The target was the FBD domain-containing protein from Panicum hallii.

Target sequence: MAAFSPANSFPAFDIEKLVKLAGFYPHDFNFEEMNQLRFQLHLYIAGVRNDESFKILRNLSELSMMIVKRDMVSRYDIVCKLPVATAGVERIFFLMQ

Starting binder sequence: VSRREFREIAEELMDEFRPKSPRIRSALRAFIKTIETSSGTVEETLEALRGYIEEYAEEAEESDSEEDAEDVAYMRRFLRALERRVRRREAQ

Predicted complex (target, then binder):
């Protein structure tokens, strides 16, 4: 199951696993960015799990469109650098630029 | 308390605490940057810092690291001071 899959309140979302994943990409995440990632992941998951608009999302494509609609790409920029987040989100981000 | 006031309080505390540990400085600098760039409420942002500290505390216990435990205690003092100032500002 994809880590950012939104169906049923983001069931595969796991901050420690995502931080470990980012650790495999040290050219993309320096020490400061790793700390920013932890804070952004905490804020992201609390926000989306508490938002009715996100509870109805079924897949990454719908999530990506909502993220752009809510102007969340710039606010969660470090999260969007994660490979598992970028497969759908980065593509939508480029189209919406 | 507005997000701008919250950031100002956090920056003032950073200047007062003057953390010497590189790990603490990096963490608190990232926290302040997160205040600037995210849309979280003050309460959600405080909770994010608390969550970070608890994750660090678990790491410190697993490694039995006295230095990490001291860093955790330092960060807990920072969080308590930040919460106190936010409450004080809201009472005015």
């Amino acid at each position: 199951m994809a880590a950012f899959s939104p169906a049923n309140s983001f069931p595969a979302f796991d901050i420690e696993k995502l931080v470990k994943l980012a650790g495999f990409y040290p050219h993309d995440f320096n020490f400061e960015e790793m700390n920013q990632l932890r804070f952004q992941l905490h804020l992201y998951i609390a926000g989306v799990r508490n938002d009715e608009s996100f509870k109805i999302l079924r897949n990454l494509s719908e999530l990506s469109m909502m993220i752009v609609k809510r102007d969340m790409v710039s606010r969660y920029d470090i999260v969007c650098k994660l490979p598992v987040a970028t497969a759908g989100v980065e593509r939508i981000f480029f189209l919406m630029q | 308390v507005s997000r701008r006031e919250f950031r100002e309080i956090a920056e003032e505390l950073m200047d007062e605490f003057r953390p010497k540990s590189p790990r603490i400085r990096s963490a608190l600098r990232a926290f302040i940057k997160t205040i600037e760039t995210s849309s979280g409420t003050v309460e959600e942002t405080l909770e994010a810092l608390r969550g970070y500290i608890e994750e660090y505390a678990e790491e410190a216990e697993e490694s039995d690291s006295e230095e990490d435990a001291e860093d955790v205690a330092y960060m807990r003092r920072f969080l308590r001071a930040l919460e106190r100032r936010v409450r004080r500002r809201e009472a005015q």

All structures and effects described here were predicted computationally and remain unverified by experiment.

The first mutant carried the binder change T34V, which seemed to leave predicted affinity far lower. In helix 2, T34 had rested against target F39 and L43; with valine, the binder could not be placed reliably on the target. The two side chains are similar in size, so the threonine hydroxyl may have mattered, although it made no hydrogen bond to the target. The starting design remained the reference.

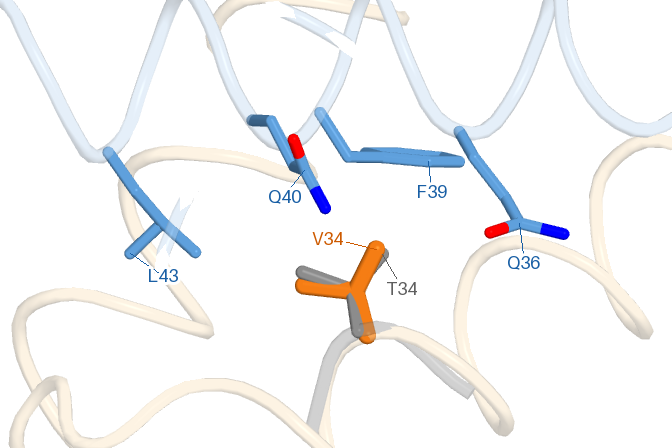
Binder change T34V beside target Q36, F39, Q40 and L43, with the old side chain in gray, the new one in orange and target residues in blue. Dashes in these pictures mark polar contacts in a single prediction; the discussion ignores those that don't recur across predictions.

With T45F, the binder was predicted to bind more strongly. In helix 3, T45 had only grazed target L43, whereas phenylalanine packed against it, probably covering more of its hydrophobic surface. Binder S38 also gained a hydrogen bond to the backbone of target R75. This mutant became the reference.

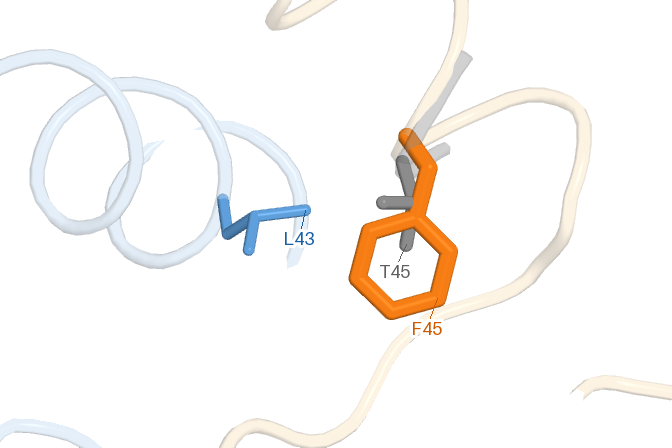
Binder change T45F beside target L43.

In the predictions, A27I appeared to compromise binding. A27, in helix 2, had scarcely reached target N35 and F39. Isoleucine made fuller contact with target F39, but binder E59 now lay near target E16, and repulsion between these acids may have outweighed the added packing. The change was not kept.

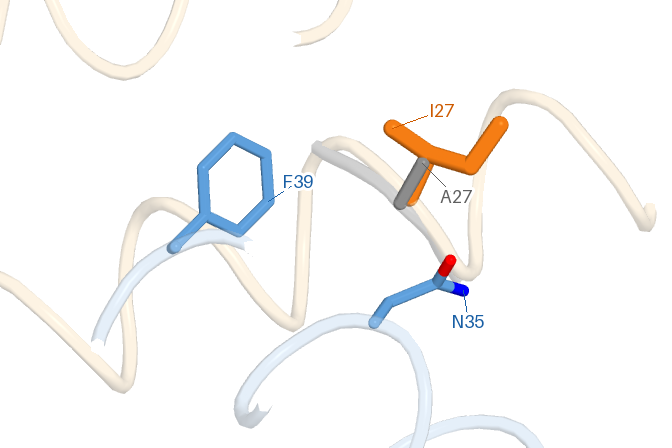
Binder change A27I with target N35 and F39.

Within the binder loop between helices 2 and 3, S39I decreased predicted affinity. Serine and isoleucine both lay against target R75, so the contacts did not explain the loss. The reference kept S39.

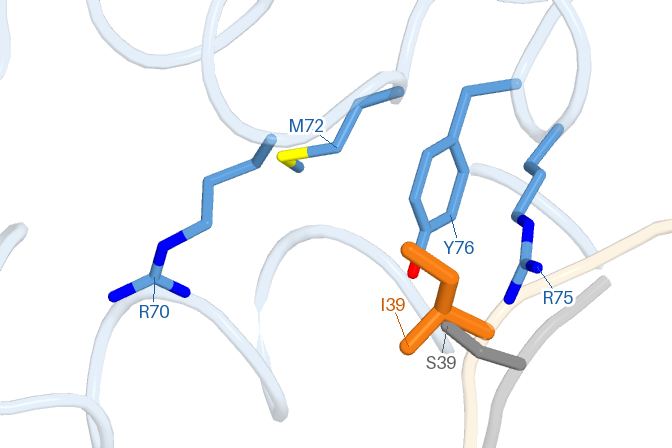
Binder change S39I near target R70, M72, R75 and Y76.

Incorporating A30I was predicted to reduce affinity sharply. A30, in helix 2, had sat against target N35 and F39, and the mutant yielded no dependable model of the complex. A branched side chain was probably too large for this space, and alanine was retained.

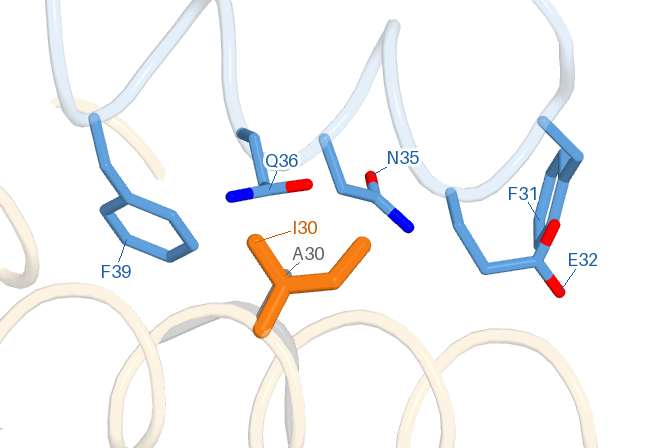
Binder change A30I, overlaid on the reference pose, with target F31, E32, N35, Q36 and F39.

A30G seemed to leave computed affinity far lower. Glycine only brushed target N35, Q36 and F39, and a new backbone hydrogen bond from binder S26 to target N35 did not compensate. Removing the methyl group probably cost close packing and may have loosened the helix. The reference was unchanged.

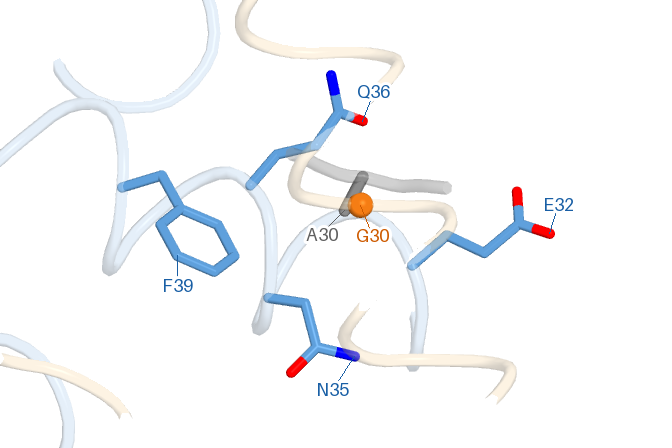
Binder change A30G with target E32, N35, Q36 and F39.

With E55Y, the binder was expected to bind less strongly. In helix 3, E55 had formed a salt bridge with target R38 and a hydrogen bond to target H42, despite lying near the like charge of target E16. Tyrosine merely leaned on R38, suggesting that the polar bonds were worth more than relief from repulsion. Binder E44 gained contact with target A46, while binder A48 lost its packing against target L43. The change was discarded.

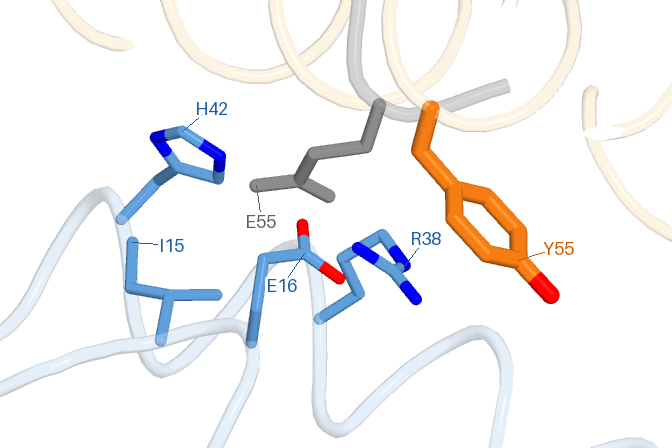
Binder change E55Y among target I15, E16, R38 and H42.

As modelled, F31L together with S39F appeared to compromise binding severely. Binder F31, in helix 2, had contacted target F39, and binder S39 had contacted target R75. No reliable bound arrangement emerged for the mutant. Lost aromatic packing or a crowded loop could have been responsible, but the effects could not be separated, and neither change was kept.

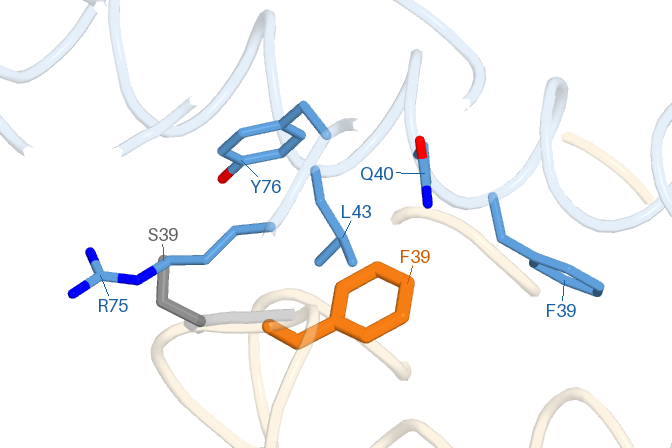
Binder change S39F, overlaid on the reference pose, with target F39, Q40, L43, R75 and Y76.

The E55Q change decreased the binder's predicted affinity. Glutamine settled against target E16, giving up the salt bridge to target R38 and the hydrogen bond to target H42, and binder A48 again lost its packing against target L43. Because glutamine resembles glutamate in shape, the result pointed to a role for charge. E55 was retained.

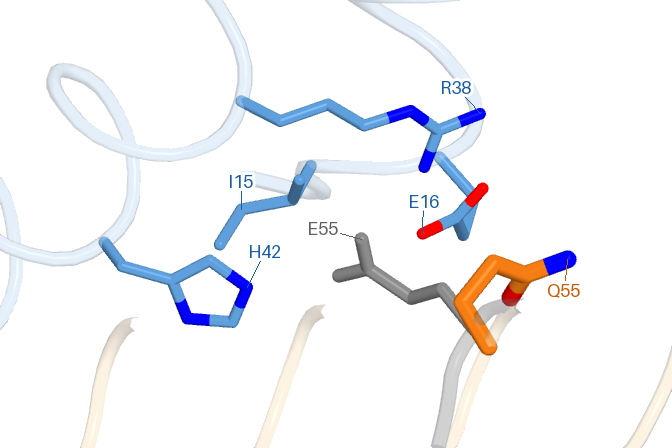
Binder change E55Q among target I15, E16, R38 and H42.

Incorporating F45W and E55Y was predicted to reduce affinity greatly. Tryptophan preserved the contact with target L43, while tyrosine again traded the polar bonds of E55 for packing against target R38. Binder T34 gained contacts with target Q40 and L43, but binder S26 lost contact with target F31, and binder S38 lost its hydrogen bond to target R75. The pair fared worse than E55Y alone, suggesting an added cost from the bulkier ring, and was dropped.

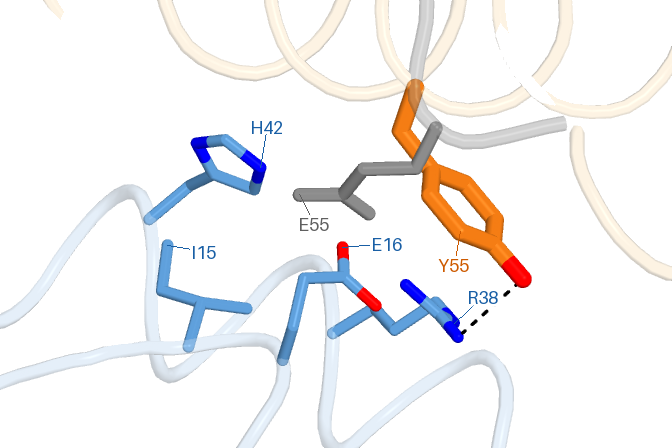
Binder change E55Y in the double mutant, with target I15, E16, R38 and H42.

S39N seemed to leave predicted affinity lower. Asparagine lay against target R75 as serine had, so the contacts offered no explanation. Since both polar and hydrophobic replacements had fared worse, this loop position may have favored a small residue. Serine stayed.

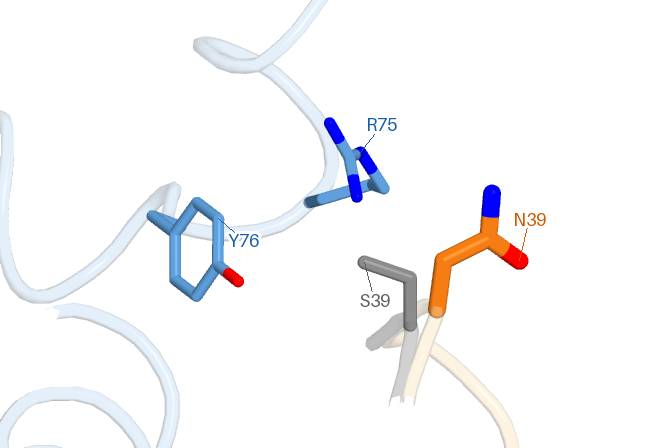
Binder change S39N beside target R75 and Y76.

With A27N and L49I, the binder was predicted to bind far less strongly. A27 had lightly touched target N35 and F39, and L49, in helix 3, had packed against the same F39. The mutant's placement was too uncertain to assign contacts. Added polarity or altered branching beside that ring might have been responsible, and neither change was adopted.

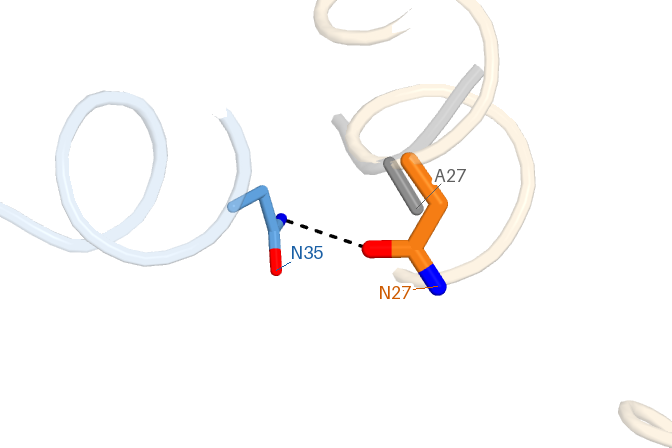
Binder change A27N beside target N35.

In the predictions, A30W appeared to compromise binding severely. Alanine's fit against target N35 and F39 gave way to a complex that could not be modelled with confidence. Taken with the isoleucine and glycine mutants, this suggested a space suited to a methyl group and little more. A30 was kept.

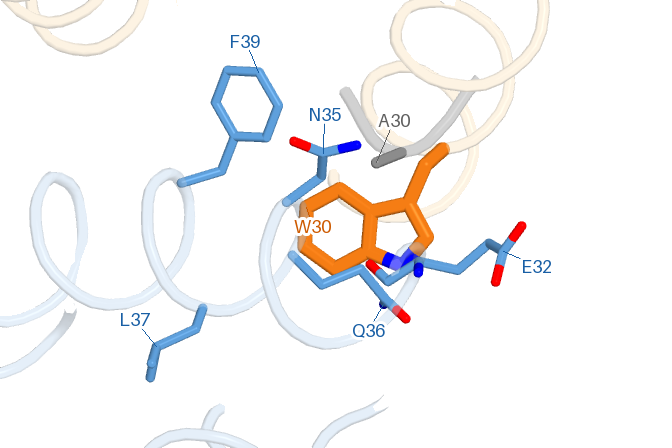
Binder change A30W, overlaid on the reference pose, with target E32, N35, Q36, L37 and F39.

The E55R change did not appreciably alter predicted affinity. Arginine lost the bonds to target R38 and H42 and brought a positive charge near R38, but it formed a salt bridge with target E16. Binder E59 took over the bridge to target R38, while binder A48 lost its packing against target L43. The rearranged charge pairs probably offset the losses, as the neutral replacements had not. The reference kept E55.

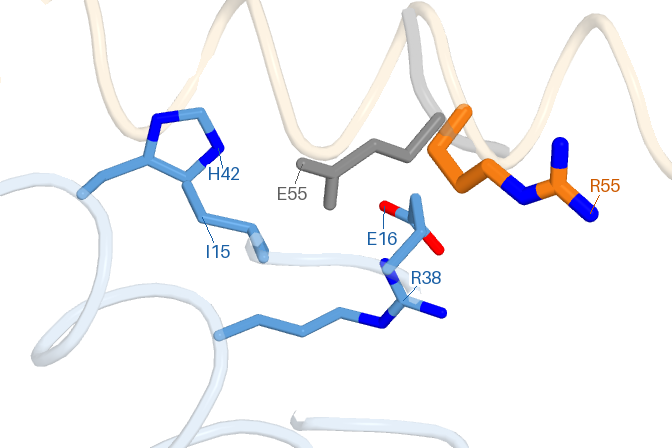
Binder change E55R among target I15, E16, R38 and H42.

Incorporating S26Q and E44F was expected to reduce affinity sharply. S26, in helix 2, had touched target F31 and hydrogen-bonded to target N35, whereas E44, in helix 3, had only skimmed target L43 and G47. The mutant had no trustworthy bound structure. Disruption of the serine's hydrogen bond was plausible, but neither change was tested alone. Both were discarded.

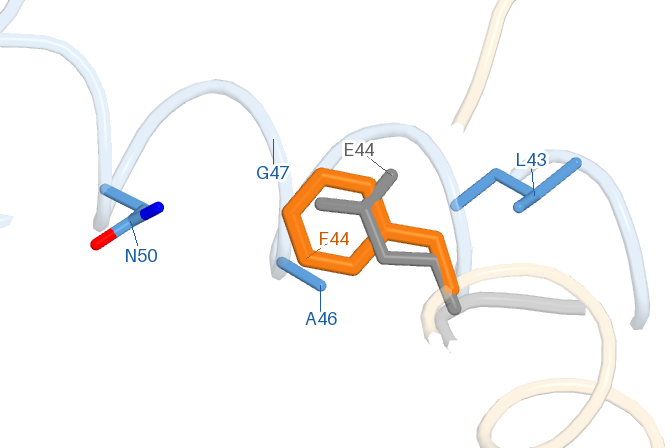
Binder change E44F near target L43, A46, G47 and N50.

Y52V seemed to leave predicted affinity higher. In helix 3, Y52 had packed against target N35, R38 and F39 and hydrogen-bonded to N35. Valine kept the R38 and F39 contacts, and binder Y56 now supplied a hydrogen bond to N35. Binder R23 and T34 gained contacts with target F31 and L43, respectively, and binder E55 was no longer close to target E16. The smaller side chain may have let the helices seat better. This mutant, carrying T45F and Y52V, became the reference.

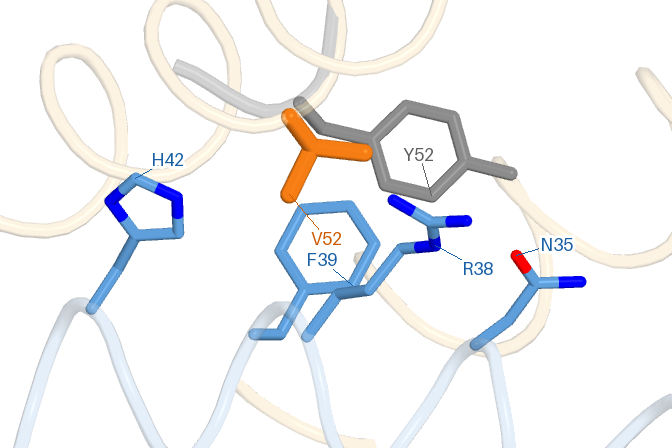
Binder change Y52V with target N35, R38, F39 and H42.

With F45H and E55D, the binder was predicted to bind less strongly. Histidine still met target L43, and aspartate kept the bonds to target R38 and H42. However, binder D55 and E59 both lay near target E16, and the contacts just gained by binder R23 and T34 disappeared. Charge repulsion or a more polar partner for the leucine could have contributed. Neither change was retained.

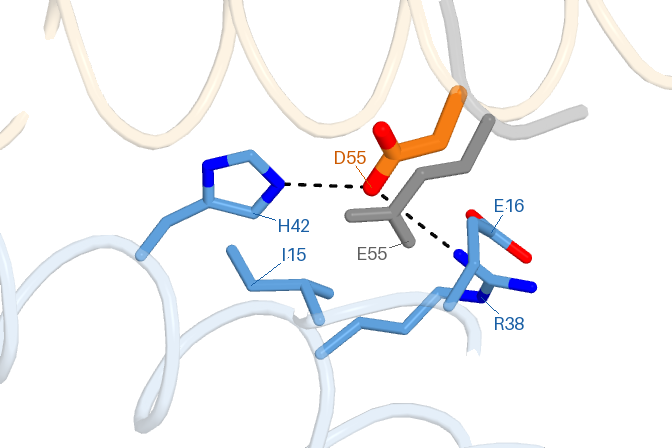
Binder change E55D among target I15, E16, R38 and H42.

As modelled, F31N with E44R appeared to weaken binding greatly. Binder F31 had rested against target F39, while binder E44 had hardly reached target L43, and the mutant could not be positioned reliably. Replacing an aromatic contact with a small amide was a plausible cause, though the charge reversal could not be excluded. The reference stood.

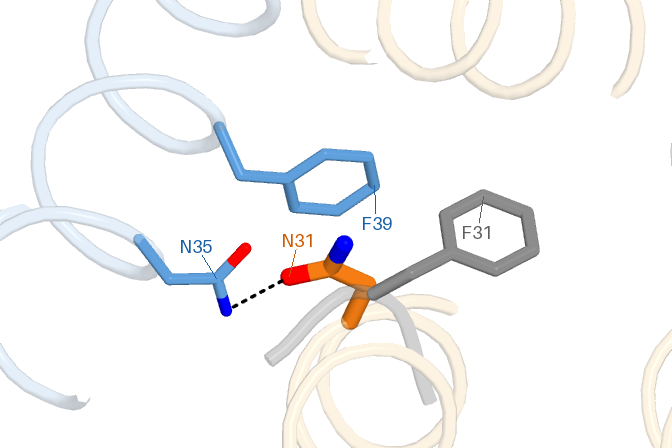
Binder change F31N beside target N35 and F39.

Together, A27I and S38V increased the binder's predicted affinity. Isoleucine turned alanine's marginal contacts with target N35 and F39 into packing. In the loop, S38 had only grazed target L43 and R75, whereas valine nestled against target L43 and Y76. Binder Y56 gained a hydrogen bond to target R38, and binder A48 lost its packing against target L43. Because A27I alone had been unfavorable before Y52V was introduced, the gain could have reflected S38V, the altered background or the combination. Both changes were carried forward.

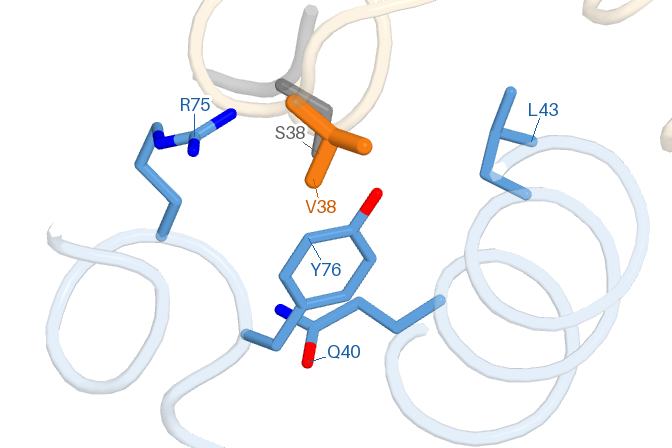
Binder change S38V with target Q40, L43, R75 and Y76.

This mutant, combining A27I, S38V, T45F and Y52V, was the best design overall. It was predicted to bind far better than the starting design, through a confidently modelled interface.

Final binder sequence: VSRREFREIAEELMDEFRPKSPRIRSILRAFIKTIETVSGTVEEFLEALRGVIEEYAEEAEESDSEEDAEDVAYMRRFLRALERRVRRREAQ

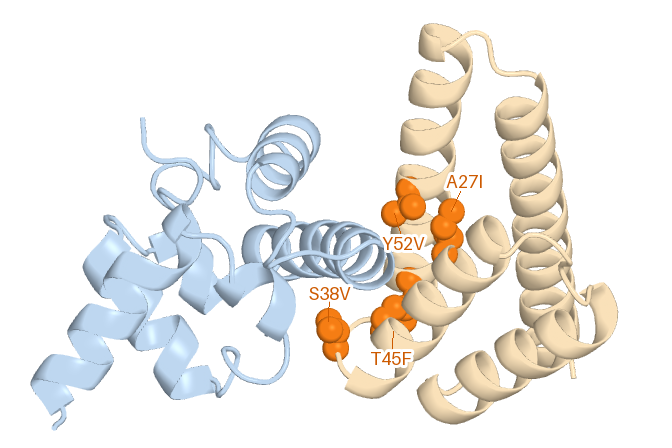
The final complex, with the target in pale blue, the binder in pale orange and side chains that differ from the start as orange spheres.

Overall, the predictions favored a closely fitted, largely hydrophobic surface over target F39 and L43. Binder I27, A30, F31, T34, L49 and V52 surrounded the phenylalanine, while T34, V38 and F45 covered the leucine. Size appeared to matter as much as hydrophobicity: the binder did best with alanine at position 30, phenylalanine at 45 and a compact valine at 52, but with threonine rather than valine at 34. Isoleucine at 27 and valine at 38 were supported only as a pair.

Around this core, the predictions favored polar partners for target N35, R38, H42 and R75. Binder S26 and Y56 hydrogen-bonded to target N35, and the small S39 to target R75. Position 55 did best with a long, charged side chain, either glutamate paired with target R38 and H42 or, about equally, arginine paired with target E16. The predictions argued against bulk or glycine at binder position 30, larger residues at 39, neutral residues at 55 and, more tentatively, acids crowded near target E16. Replacing binder S26, F31, E44 or L49 also accompanied large predicted losses, although each was changed only in double mutants.